# Design review: a minibinder against TsaE

The target is tRNA threonylcarbamoyladenosine biosynthesis protein TsaE from Candidatus Hydrogenedentes.

Target sequence: MQCCTVDTYSQEETELLGRRLAALLPAGSVVALRGELATGKTCFVRGMAGHFGPDDLVRSPSFTLVNEYGDETKLYHLDLYRLNGPEELLDIGYEELFEPDGITVIEWAERAEPLLPKKRLDITLEHAGQDHRRLTFADHGLMSDGSLEQMADALGHA

Starting binder sequence: QRYTDEIFTVTVALDGVERPVEARIRRRESGRVLILDFALADGAPRDFTGEEARIVMRRVLAAANQ

Nothing here is measured in a lab: the structures and the effects of the mutations are all computer predictions.

## Step 1: positions 46 and 61

Mutating arginine 46 to tyrosine and leucine 61 to glutamine leaves predicted affinity about the same, so the starting design remains the baseline. In a binder loop, Tyr46 only grazes target Ser62, to which Arg46 made a backbone hydrogen bond. On the helix, position 61 trades packing against target Asp91 and Ile92 for a hydrogen bond to the Asp91 backbone. New contacts, including binder Ile35 with target Ile92, may offset the losses.

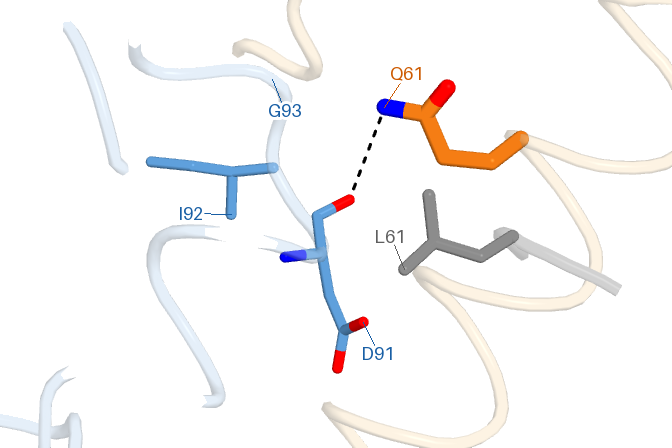
Leucine 61 (gray) to glutamine (orange), with target Asp91, Ile92 and Gly93 in blue. Throughout, dashed lines are the polar contacts of just the one model drawn; the text counts only contacts that most of the models share.

## Step 2: positions 34 and 39

With leucine 34 to phenylalanine and alanine 39 to tyrosine, the design ranks worse and is dropped. Both sit on binder strand 3, where Leu34 rests against target Val66 and Leu97, and Ala39 against target Pro61. Aromatic rings may be too bulky here, but the mutant has no reliable modelled complex to confirm it.

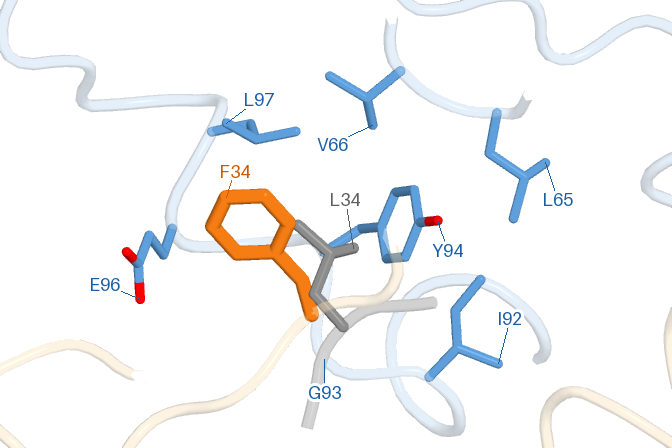
Leucine 34 to phenylalanine, with target residues including Val66, Ile92 and Leu97.

## Step 3: positions 53 and 61

The helix mutations alanine 53 to glutamine and leucine 61 to histidine have a negative predicted effect, and neither is kept. In the baseline, Ala53 lies against target Phe63, and Leu61 against target Asp91 and Ile92. Polar replacements could disturb that packing, although their own contacts are too uncertain to read.

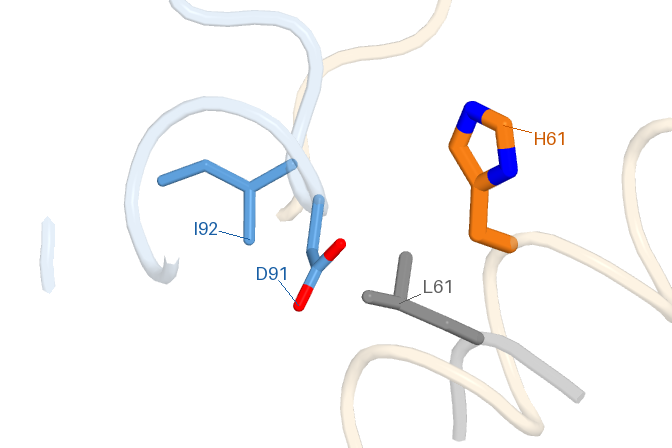
Leucine 61 to histidine, beside target Asp91 and Ile92.

## Step 4: positions 36, 46, 50 and 54

This step combines leucine 36 to histidine, arginine 46 to asparagine, glycine 50 to glutamate and arginine 54 to leucine. Predicted affinity decreases sharply, and the baseline stands. Binder Leu36 normally covers target Val66, while binder Arg54 forms a salt bridge with target Glu88 and hydrogen bonds with Asn84 and the Arg82 backbone. A leucine side chain cannot make those polar links, but with no dependable pose, no single mutation can be blamed.

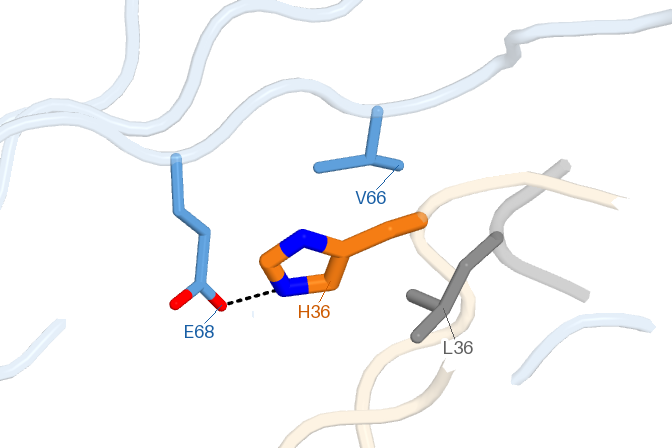
Leucine 36 to histidine, near target Val66 and Glu68.

## Step 5: positions 32, 33, 38 and 45

Together, arginine 32 to lysine, valine 33 to alanine, phenylalanine 38 to valine and proline 45 to aspartate have a roughly neutral predicted effect and are not adopted. Binder position 32 loses its salt bridge with target Glu95. Val38 keeps the backbone hydrogen bonds to target Ser62 and Phe63 and still meets Phe63, which binder Phe48 and Met57 now also contact. These neighbors may compensate for the smaller side chain.

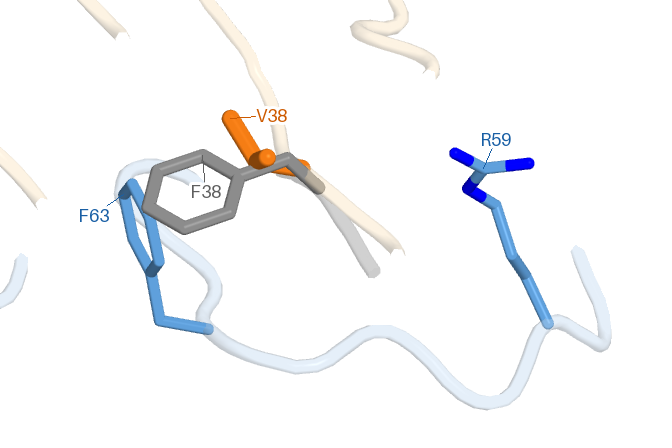
Phenylalanine 38 to valine, with target Arg59 and Phe63.

## Step 6: positions 28 and 39

Changing arginine 28 to serine and alanine 39 to serine increases predicted affinity, giving a new baseline. On binder strand 2, Ser28 still sits against target Glu96, without the former salt bridge. Ser39 exchanges packing against target Pro61 for a hydrogen bond to the Ser62 backbone. Either mutation could be responsible, but that salt bridge appears dispensable.

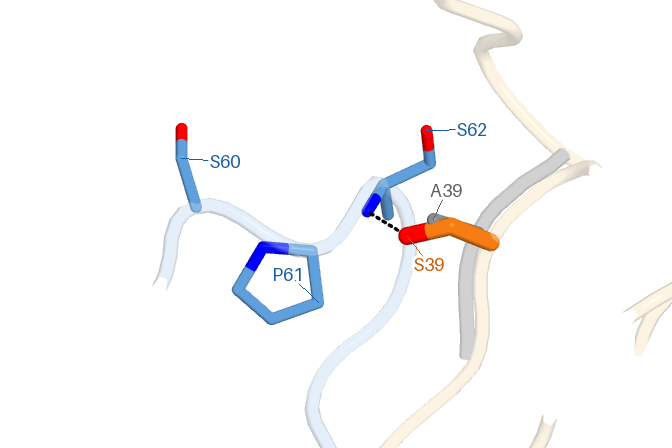
Alanine 39 to serine, beside target Ser60, Pro61 and Ser62.

## Step 7: positions 24, 32, 35 and 54

A design with arginine 24 to glutamate, arginine 32 to alanine, isoleucine 35 to valine and arginine 54 to threonine ranks far worse and is discarded. It cannot be placed on the target with confidence. Baseline Arg32 and Arg54 pair with target Glu95 and Glu88 respectively, so removing positive charge opposite this acidic surface is a plausible cause.

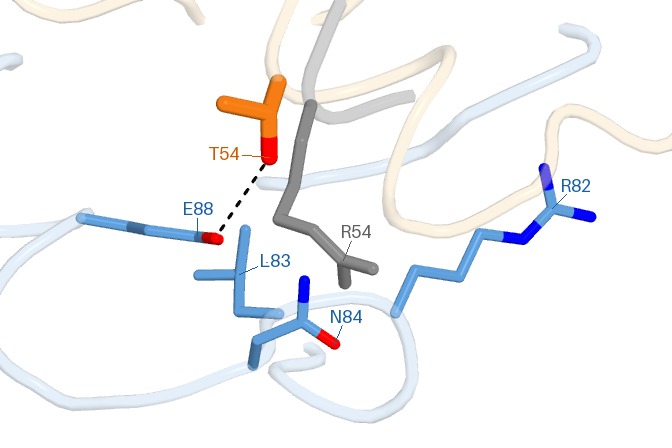
Arginine 54 to threonine, with target Arg82, Leu83, Asn84 and Glu88.

## Step 8: positions 37 and 54

For aspartate 37 to serine with arginine 54 to lysine, the predicted effect is negative, so the baseline holds. Binder Ser37 still meets target Pro61 and Thr64 but loses the salt bridge to Arg59. Lys54 only brushes target Glu88, giving up arginine's salt bridge there and its hydrogen bond to the Arg82 backbone. Positive charge alone may not suffice at 54, although the two mutations are not separated.

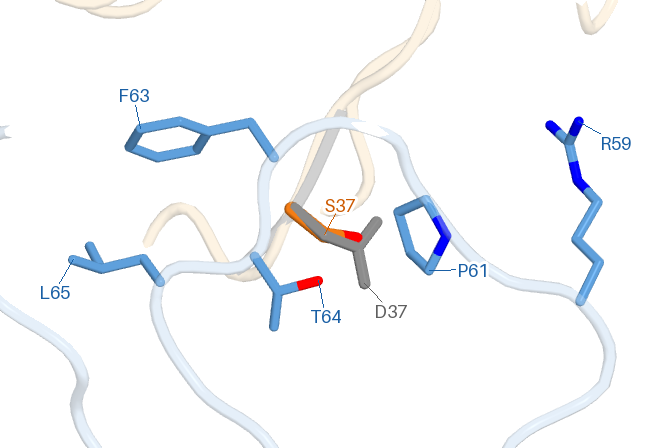
Aspartate 37 to serine, with target residues including Arg59, Pro61 and Thr64.

## Step 9: positions 29, 38, 46 and 48

The mutations are glutamate 29 to isoleucine, phenylalanine 38 to tyrosine, arginine 46 to valine and phenylalanine 48 to tyrosine. Their predicted effect is strongly negative, and none is retained. Baseline Phe38, Arg46 and Phe48 gather around target Ser62 and Phe63. Added hydroxyls might be hard to accommodate there, but no trustworthy pose is available to test this.

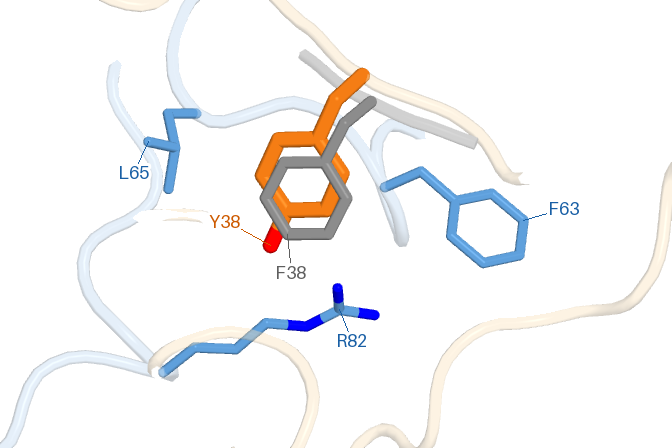
Phenylalanine 38 to tyrosine, near target Phe63, Leu65 and Arg82.

## Step 10: positions 33 and 36

Mutating valine 33 to tryptophan and leucine 36 to asparagine decreases predicted affinity, and both are set aside. Binder position 33 loses its backbone hydrogen bond with target Gly93. Asn36 keeps the backbone pairing with target Leu65 and Val66 and adds a hydrogen bond to Glu68, but neither it nor binder Leu34 now packs against Val66. The polar gain seems a poor exchange for that hydrophobic cover.

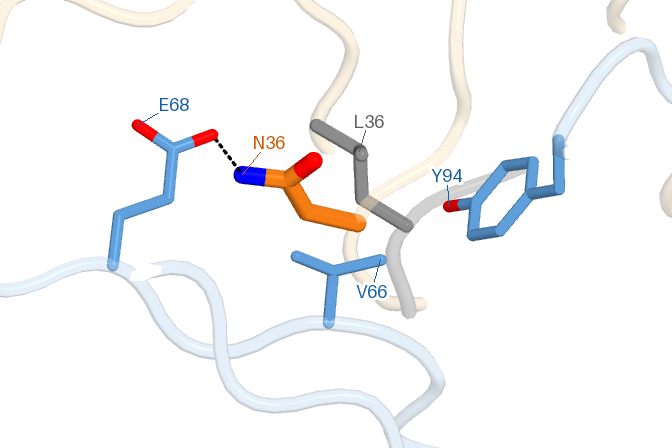
Leucine 36 to asparagine, with target Val66, Glu68 and Tyr94.

## Step 11: position 5

A single mutation, aspartate 5 to tyrosine, ranks better and joins the baseline. Asp5, on binder strand 1, has no lasting target contact, whereas Tyr5 lies against target Glu68 and hydrogen bonds to it. A long, neutral hydrogen bond donor probably suits this glutamate better than a short acid does. Elsewhere, backbone pairing shifts from binder Val33 with target Gly93 to binder Ile35 with target Ile92.

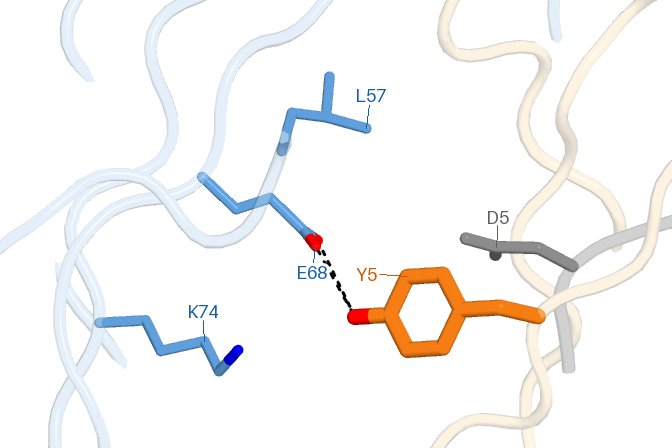
Aspartate 5 to tyrosine, with target Leu57, Glu68 and Lys74.

## Step 12: positions 5, 22, 24 and 61

Combining tyrosine 5 to arginine, glutamate 22 to aspartate, arginine 24 to tryptophan and leucine 61 to valine gives a design that ranks worse, so the baseline stays. Binder Arg5 forms salt bridges with target Asp55 and Glu68 but also approaches the target's positive Arg59 and Lys74. That repulsion, or binder Leu34 losing contact with target Val66, may outweigh the packing of Trp24 against target Leu57 and Arg59.

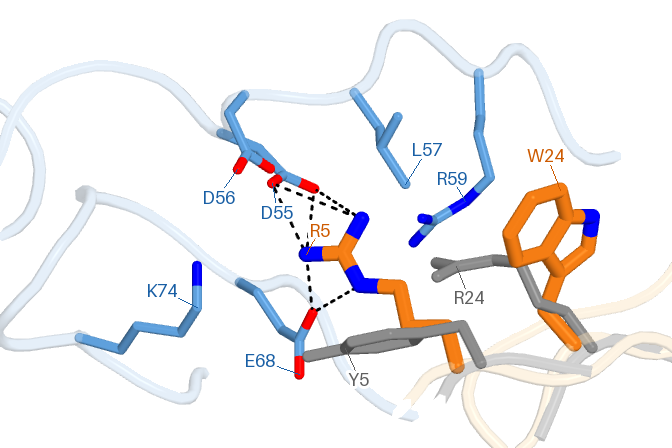
Tyrosine 5 to arginine and arginine 24 to tryptophan, with target residues including Asp55, Arg59, Glu68 and Lys74.

## Step 13: positions 37, 39, 50 and 61

With aspartate 37 to glycine, serine 39 to glycine, glycine 50 to proline and leucine 61 to asparagine, predicted affinity increases, and all four enter the baseline. The contacts do not explain why. The binder's new glycines give up a salt bridge and a hydrogen bond to target Arg59, while Pro50 and Asn61 only skim target Asn84 and Asp91 respectively. Proline might steady the start of the helix, but that is conjecture.

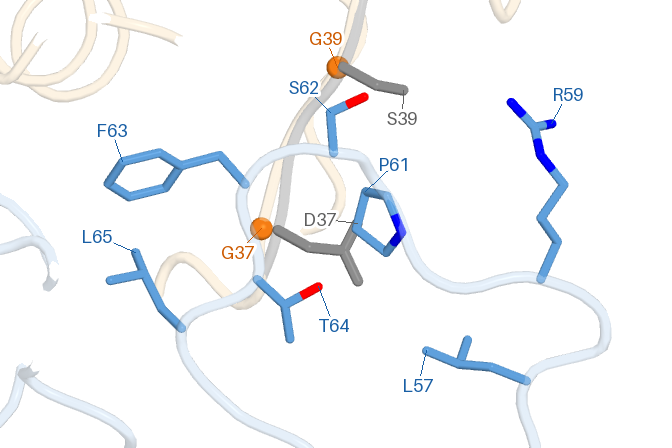
Aspartate 37 to glycine and serine 39 to glycine, with target residues including Arg59, Pro61 and Ser62.

## Step 14: positions 5 and 26

Tyrosine 5 to alanine, paired with arginine 26 to lysine, has a large negative predicted effect and is not carried forward. Binder Lys26 preserves the salt bridge to target Glu68, but Ala5 loses tyrosine's packing and hydrogen bond there. Contacts with target Val66, Glu96 and Asp101 also fall away. Given step 11, the missing tyrosine is the likelier cause, though lysine may contribute.

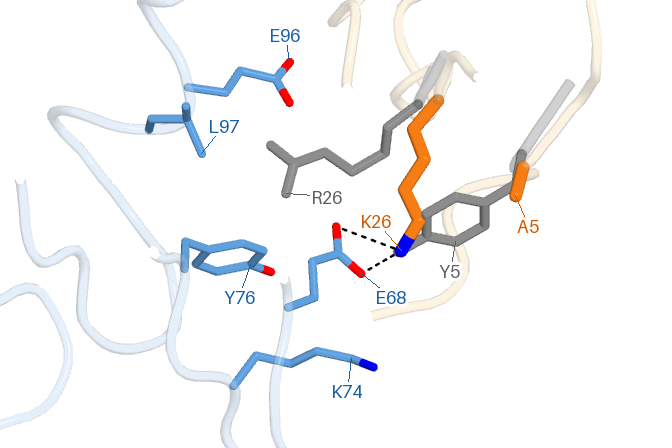
Arginine 26 to lysine and tyrosine 5 to alanine, with target residues including Glu68, Lys74 and Tyr76.

## Step 15: positions 5, 28, 37 and 39

Tyrosine 5 to aspartate, serine 28 to arginine, glycine 37 to aspartate and glycine 39 to alanine restore four starting residues. The result ranks far worse, and the baseline is unchanged. Binder Arg28 and Asp37 regain salt bridges with target Glu96 and Arg59, but position 5 lets go of target Glu68, and binder Arg54 loses its bridge to Glu88. The recovered charge pairs apparently cannot make up for what is lost.

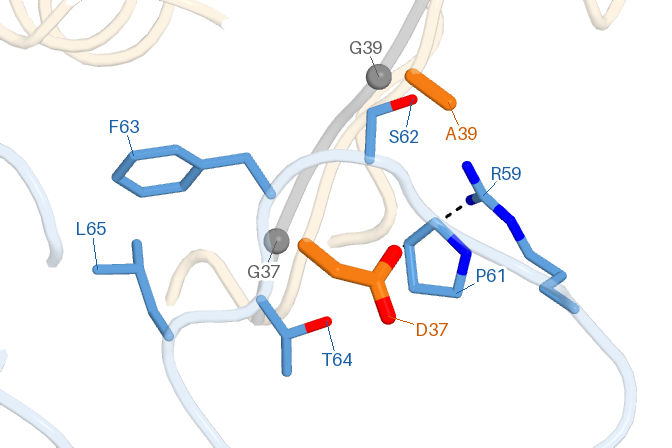
Glycine 37 to aspartate and glycine 39 to alanine, with target residues including Arg59, Pro61 and Thr64.

## Step 16: position 44

Alanine 44 to glutamate leaves predicted affinity essentially unchanged and is not kept. Either residue in this binder loop makes only glancing contact with target Ser62, suggesting a peripheral position. The salt bridge between binder Arg54 and target Glu88 disappears without clear cost, so it may not be essential by itself.

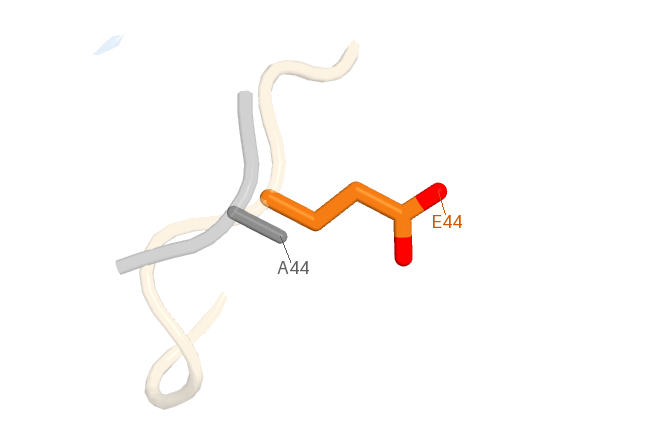
Alanine 44 to glutamate, with no target residue near enough to draw.

## The resulting design

The best design is the baseline from step 13, which ranks far better than the start and has a confidently predicted interface. It carries Tyr5, Ser28, Gly37, Gly39, Pro50 and Asn61.

Final binder sequence: QRYTYEIFTVTVALDGVERPVEARIRRSESGRVLILGFGLADGAPRDFTPEEARIVMRRVNAAANQ

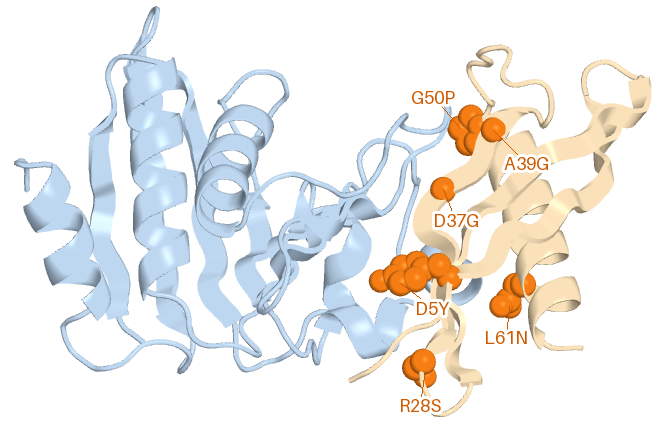
The final complex, with the target pale blue, the binder pale orange and side chains that differ from the start as orange spheres.

## What the predictions favor

The predictions favor a binder strand that pairs with the target backbone: Ile35 with target Ile92, Leu36 with target Leu65 and Val66, and Phe38 with target Phe63. Leucines at binder positions 34 and 36 cover target Val66, and hydrophobic side chains at 38, 48 and 53 surround target Phe63. Valine appears tolerated at 38.

Around this core, the clearest preference is for tyrosine at binder position 5, which joins Arg26 at target Glu68. Binder Arg32, Arg54 and Arg58 complement target Glu95, Glu88 and Asp91, while binder Asp47 pairs with target Arg82. Ser28, Gly37, Gly39, Pro50 and Asn61 are supported only in combination.

The predictions argue against replacing binder Tyr5, putting polar residues at 36, or stripping several interface arginines at once. Aromatics at 34 and 39, and tyrosines at 38 and 48, also appear in designs that rank worse, though always alongside other mutations. Extra salt bridges alone are a poor guide to predicted affinity for this target.